Designing a minibinder against 4-oxalocrotonate tautomerase

How can a small helical protein cover exposed nonpolar side chains while also satisfying the charges and backbone groups around them? That is the chemical problem at this site on 4-oxalocrotonate tautomerase, where phenylalanine, leucine and isoleucine lie among histidines, aspartates and a lysine. Every structure here is a computed model, and every verdict on binding comes from calculation rather than measurement.

Target sequence: MPISLTLTEGVIAADKAPIAVARITESFLKHHGLAGNRIMTANVTAHLNILPKGQTFAGGKPVDGAWIETKTPSFALASHDIQTAFFGEATDILHELSGGALARDRIWSNGVHAVDGTWNLHGRPMTNDALAGAITAG

Starting binder, 71 residues: SPEAWYRKELKTIRTHRRGHRKVLALNQDRLRNDRSLSEAERREIRGAAKITRIMLADLARMERKLIRDHQ

This is the structural model for those sequences.
Amino acid sequence: MPISLTLTEGVIAADKAPIAVARITESFLKHHGLAGNRIMTANVTAHLNILPKGQTFAGGKPVDGAWIETKTPSFALASHDIQTAFFGEATDILHELSGGALARDRIWSNGVHAVDGTWNLHGRPMTNDALAGAITAG
Amino acid sequence: SPEAWYRKELKTIRTHRRGHRKVLALNQDRLRNDRSLSEAERREIRGAAKITRIMLADLARMERKLIRDHQ
């Protein structure tokens, strides 16, 4: 299930951006009690996108910022409490790794739930039920 | 401090367990009481409940290990 992290160039140092991805992925797994689960650890994936200054916008105007987006099966991030904990921690991670220069109000986030079976592994549809079987096996 | 770290970590695990218990209870209630669910929706909710039980079991193990390691 993908996590997309988009950063305006320079808001986080280049050597710290992969650290942000690793910590946000770990946070996602931890909040779901899936840290150490082999299939989930391998398949909570991320895309790191660094866009040039002047190519990221708020209100149609250039802004330096960060965007955290998730697309998950509906079992994940399933409640307001879990969403608050994960996206809050992910926001804090980015703020910290910027040295405090990237304000929290320049960090946007959202989650999308895939229709059941439209998230795929190895080219195969994975319903919540199929994922339950895969998580149990391994 | 080691004690402060332990208390924070324990609180975090317990918060996650509470959140997942609420999700499980809601899903079970929907399966029992929501007559408008399609069969596809019922399968989705049953699958989510299975995964949530797995997640709760792992969090319970993590809590027991944390307590044991602190002693």

The binder meets the target with two helices. Mutations always refer to the binder, and each variant is built on and compared with the working design, the best one so far.

1. Problem: What does H20I/V23H/A48G do to the starting design? Solution: It is predicted to weaken binding greatly and yields no reliable pose, so the start remains the working design. On binder helix 1, H20 hydrogen-bonds to the backbone of target H31 and rests against target H32 and I82, while V23 meets target A78 and S79. On helix 2, A48 touches target F75. Isoleucine cannot supply that hydrogen bond and glycine tends to loosen helices, so either may contribute.

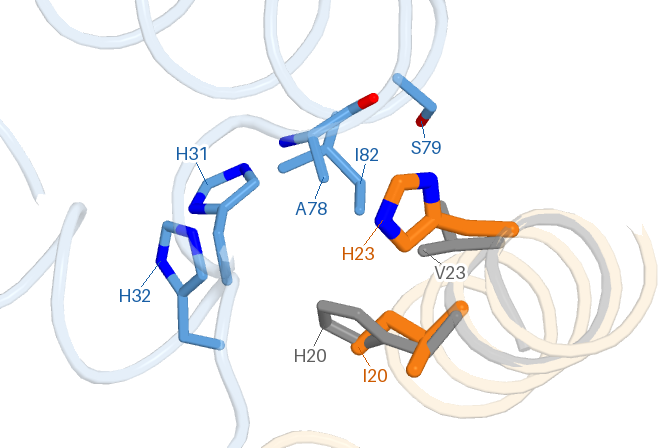
H20I and V23H, laid onto the earlier design's pose, near target H31, H32, A78, S79 and I82, with old side chains gray, new ones orange and target residues blue. In every panel, a dashed line is a polar contact in that particular model; the description keeps to bonds found in a majority of the models.

2. Problem: How does H16R/K22R/M55Y fare? Solution: The predicted loss is large, with the binder's placement uncertain, and the variant is dropped. Originally, binder H16 lies against target H31, K22 pairs with target D81, and M55 nestles among target H32, L34 and F75. Arginine preserves the charge at 22, but a rigid tyrosine may fit poorly where flexible methionine sits.

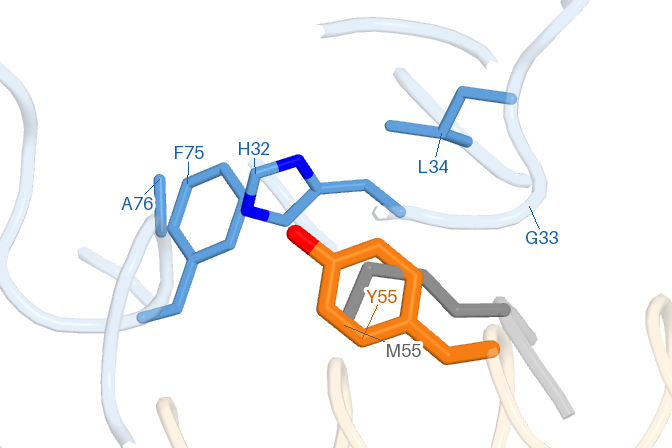
M55Y with target H32, G33, L34 and F75.

3. Problem: What follows from K50R/D58L/L59T on helix 2? Solution: The modelled interaction gets weaker, so nothing is kept. Binder R50 retains lysine's salt bridge to target D129 and adds a hydrogen bond to that residue's backbone. However, T59 only grazes target G33, which L59 covers, and L58 makes little contact. Binder H20 also loses its hydrogen bond, and I54 leaves target I135. These losses may outweigh the added bond.

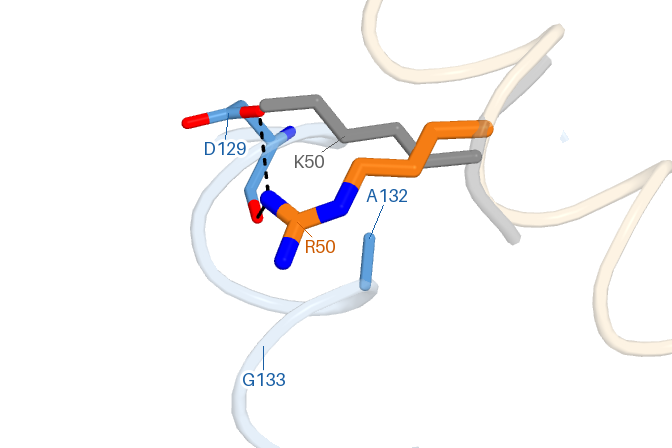
K50R beside target D129, A132 and G133.

4. Problem: What happens with the chemically conservative set E44D/K50R/I54L? Solution: It is predicted to diminish binding sharply, gives no trustworthy pose, and is discarded. In the working design, binder E44 hydrogen-bonds to target S74, K50 pairs with target D129, and I54 covers target A132 and I135. Each replacement keeps its chemical class but changes reach or branching, which may matter in a close fit.

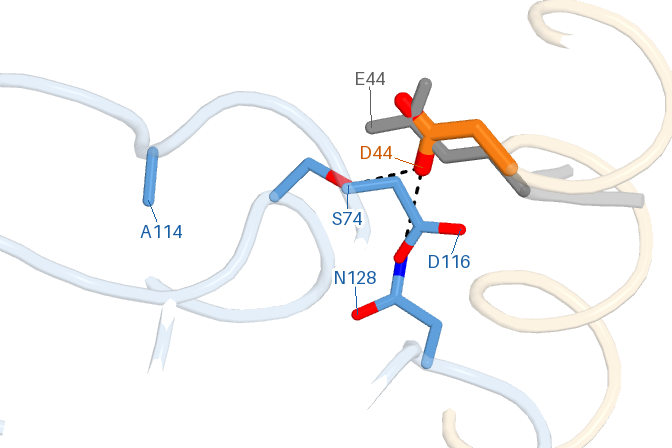
E44D among target S74, D116 and N128.

5. Problem: How does binding respond to E44M/I51T? Solution: A large loss is predicted, with no dependable pose, and the working design stands. Methionine removes the binder's negative charge near target D116 but also gives up the bond to target S74. Binder I51 contacts target F75, N128, L131, A132 and I135, a mostly nonpolar patch where threonine's hydroxyl may lack a partner.

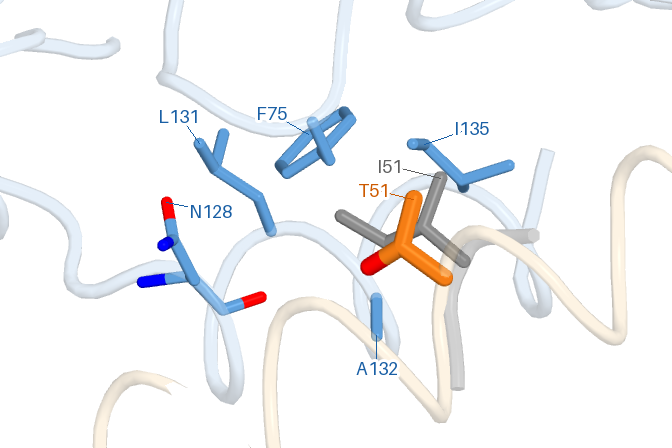
I51T facing target F75, L131, A132 and I135.

6. Problem: What is the effect of G47M/A48G/M55L? Solution: The modelled interaction gets much weaker and its geometry is uncertain, so the variant is set aside. Binder G47 lies just off target N128, D129 and A132, possibly leaving little room for methionine. The other mutations remove the methyl group that meets target F75 and put a branched side chain in place of M55, so the cause could be shared.

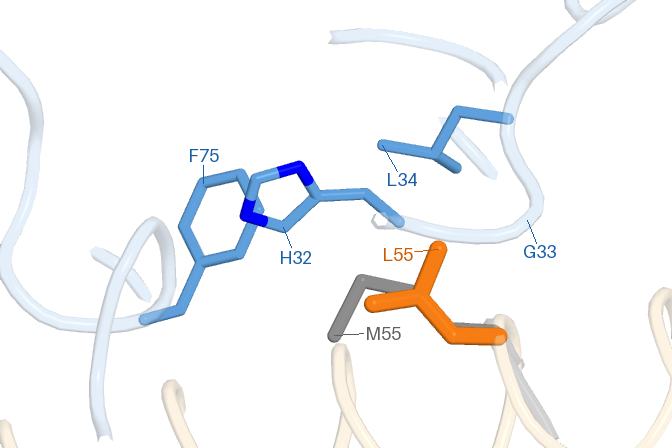
M55L, laid onto the earlier design's pose, near target H32, L34 and F75.

7. Problem: Where does G47V/A48F/K50R lead? Solution: It is predicted to weaken binding severely, without a credible pose, and is not kept. Binder G47 and A48 are tiny residues facing the target, near N128 and F75 respectively. Enlarging both could hold helix 2 away from the surface, even though R50 retains the charge that suits target D129.

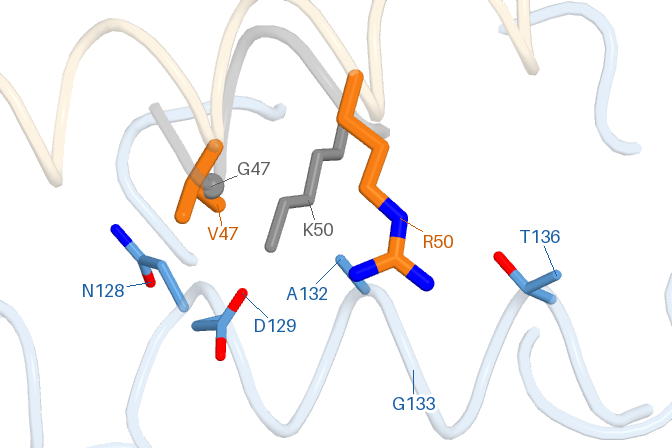
K50R and G47V near target N128, D129, A132 and T136.

8. Problem: What comes of E41Q/I51V/D58N? Solution: It is predicted to strengthen binding greatly and becomes the working design. Binder D58 only brushes target G33, whereas N58 sits against it and hydrogen-bonds to its backbone. V51 keeps just target F75 and A132 of isoleucine's partners, and binder I54 loses target I135. Position 41 has no stable contact before or after. Removing two negative charges near a site with several aspartates may help, but no mutation is tested alone.

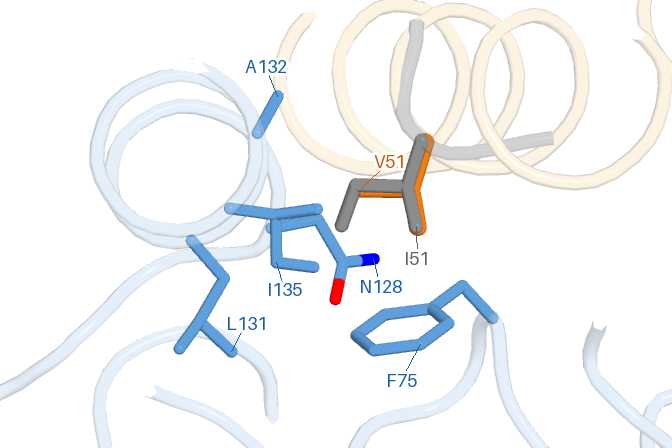
I51V with target F75, N128, L131, A132 and I135.

9. Problem: What does H16T/V23A on helix 1 do? Solution: This pair is predicted to boost binding, and both mutations are carried forward. Binder T16 keeps histidine's contact with target H31 and adds a hydrogen bond, while A23 largely withdraws from target A78 and S79. Binder R18 now forms a salt bridge with target D81, and the backbone of G19 bonds to target S79. Smaller side chains may let the helix settle differently.

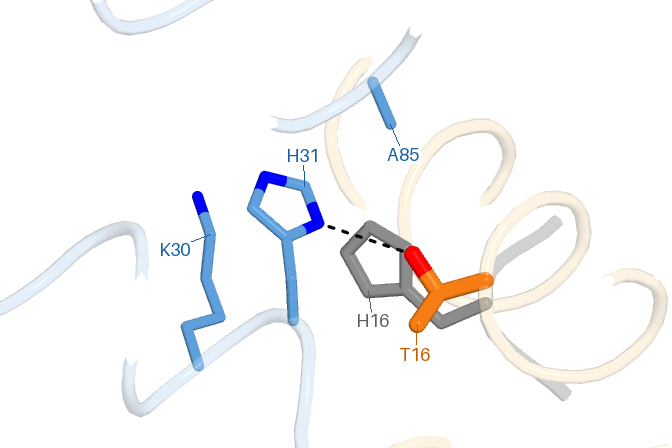
H16T beside target K30, H31 and A85.

10. Problem: How does E9P/G19E compare with the working design? Solution: Predicted binding is essentially unchanged, so neither mutation is adopted. Proline gives up binder E9's salt bridge to target K30. E19 trades glycine's bond to target S79 for contact with target D81, which loses its pairing with binder R18. New contacts from binder T12 and M62, to target K30 and G33 respectively, may compensate.

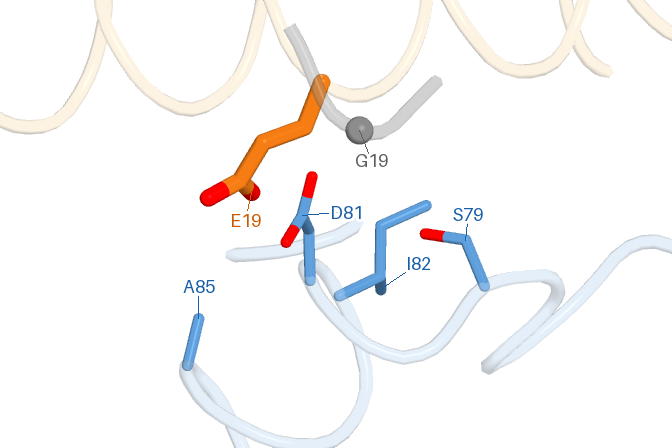
G19E near target S79, D81 and I82.

11. Problem: What changes with G19H/E44K? Solution: The modelled interaction holds about level, and the working design stays. Binder H19 leans on target D81, and both the bond to target S79 and the R18 salt bridge disappear. K44 loses the bond to target S74 but keeps its backbone bond to target N128. It also removes the like-charge pairing with target D116, a possible offset, although no salt bridge forms.

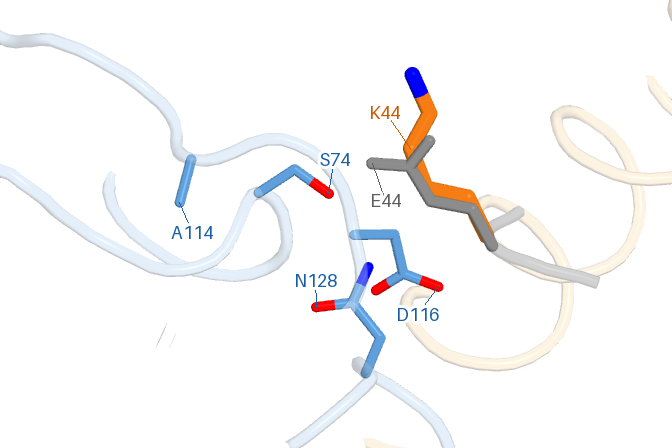
E44K with target S74, D116 and N128.

12. Problem: What results from E44Y/N58S/L59N? Solution: The result is a large predicted loss, and the variant is dropped. Binder Y44 lies against target D116 and N128 but makes no bond to target S74. S58 keeps the hydrogen bond to target G33 without asparagine's packing, and N59 loses leucine's contact altogether. Thinner coverage of that loop may matter, and a new salt bridge from binder K8 to target E89 does not rescue the variant.

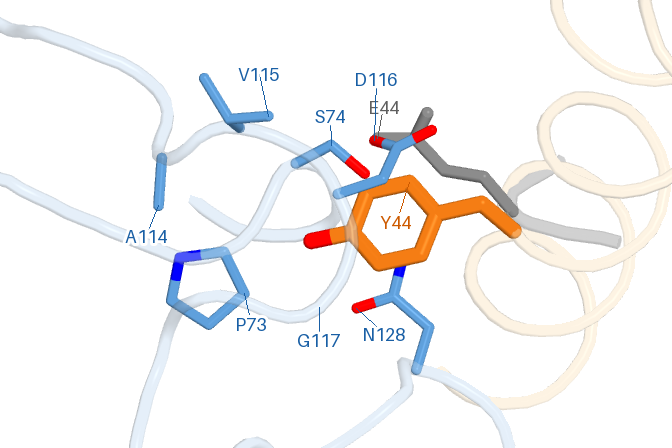
E44Y among target S74, A114, D116 and N128.

13. Problem: How is binding affected by G19A/V51E? Solution: Predicted binding becomes far weaker, so the pair is discarded. Binder E51 still meets target F75 and A132, even bonding to the latter's backbone, but puts a carboxylate in nonpolar surroundings. A19 touches target D81 and I82, while binder R18 loses its salt bridge and H20 leaves target H32. Since larger residues at 19 appear in neutral variants, the cost of stripping water from E51 is the likelier cause.

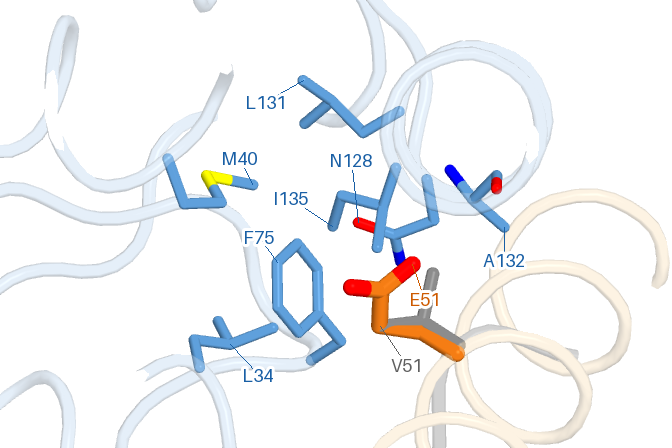
V51E facing target L34, F75, L131, A132 and I135.

14. Problem: What does T15N/A48L/K50H bring? Solution: It is predicted to diminish binding greatly and is not adopted. Binder L48 extends from target F75 to S74 and N128, H50 reduces the salt bridge with target D129 to a hydrogen bond, and N15 loses a faint contact with target D81. On helix 1, binder R18, G19 and H20 each lose an interaction, suggesting that added bulk at 48 may shift the whole binder.

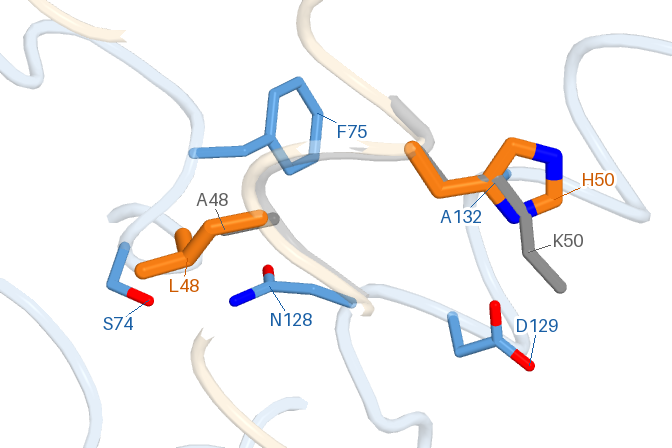
A48L and K50H near target S74, F75, N128 and D129.

15. Problem: What happens with T16A/A48N/V51I? Solution: No clear change in binding is predicted, and the working design is retained. Binder A16 touches target H31 without threonine's hydrogen bond. N48 keeps target F75 and bonds to target S74 and N128, though binder E44 loses its backbone bond to the latter. I51 regains its broad contacts. Position 48 thus seems able to take a modest polar group, and valine at 51 appears not to be essential.

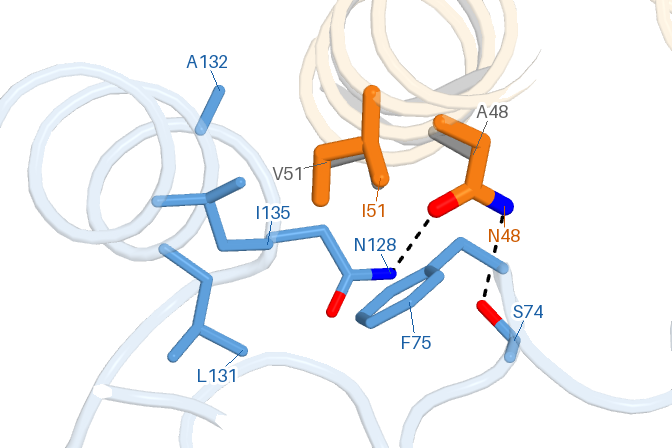
V51I and A48N with target S74, F75, N128, L131 and I135.

16. Problem: What is the outcome of K50R/N58G? Solution: Predicted binding stays about the same, so neither is carried forward. Binder R50 preserves lysine's contacts with target D129 and A132, which suggests that arginine is not the main cause of the earlier losses. G58 gives up the bond to target G33, while binder M62 gains contact with target K30. That bond therefore seems dispensable here.

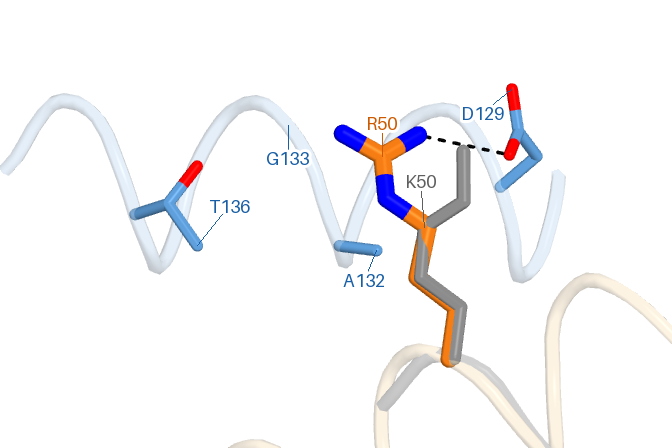
K50R alongside target D129, A132 and T136.

17. Problem: How does E9Q/M55Q perform? Solution: This pair is predicted to weaken binding, and the working design stands. Binder Q9 loses the salt bridge to target K30. Q55 keeps methionine's contacts with target H32 and F75 and adds a hydrogen bond to the H32 backbone. Because a neutral variant also lacks that salt bridge, the polar amide beside an aromatic ring is the more plausible cost.

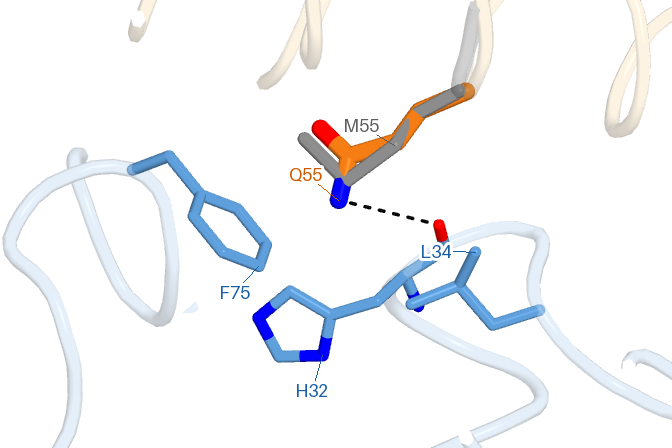
M55Q near target H32, L34 and F75.

18. Problem: What does T16I/V51L/M55Y do? Solution: The modelled interaction gets far weaker, and the variant is set aside. Binder I16 touches target H31 but cannot hydrogen-bond to it. L51 adds contacts with target N128 and L131, and Y55 adds target L34, yet binder R18, G19 and H20 each lose an interaction. The reshaped face of helix 2 may push helix 1 out of place.

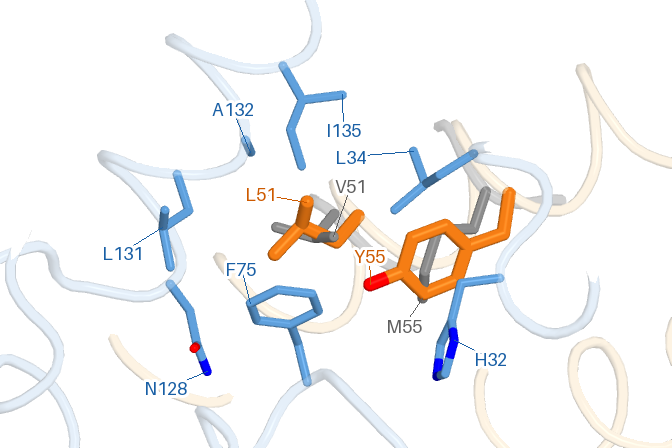
V51L and M55Y with target H32, L34, F75, L131 and A132.

The best design overall is variant 9, which carries H16T/V23A/E41Q/I51V/D58N. It is predicted to bind far more strongly than the start, and its interface is modelled with confidence.

Final sequence: SPEAWYRKELKTIRTTRRGHRKALALNQDRLRNDRSLSEAQRREIRGAAKVTRIMLANLARMERKLIRDHQ

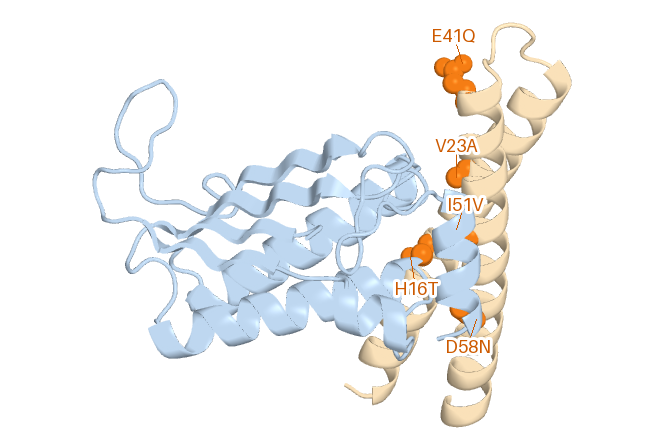
The whole final complex, with the target pale blue, the binder pale orange and side chains that differ from the start as orange spheres.

What does this target want from a binder? The predictions favor a compact, largely nonpolar face on helix 2 against target H32, F75 and A132: valine or isoleucine at 51, methionine at 55, and alanine or asparagine at 48, with G47 and I54 retained. They also favor lysine or arginine at 50 for target D129, and leucine at 59 over target G33. Binder positions 44 and 58 have some latitude, with lysine and glycine respectively appearing in neutral variants.

On helix 1, the favored arrangement has a small residue at 16 and histidine at 20 against target H31, alanine at 23, and positive R18 and K22 toward target D81. The bonds from binder E9 to target K30 and from G19 to target S79 appear more negotiable.

The predictions disfavor side chains at 47, large nonpolar groups at 48, polar groups at 51 or 55, and tyrosine at 55, although each preference is inferred from mutations made in combination. An extra contact is no assurance of a predicted gain, especially when contacts on the other helix are lost.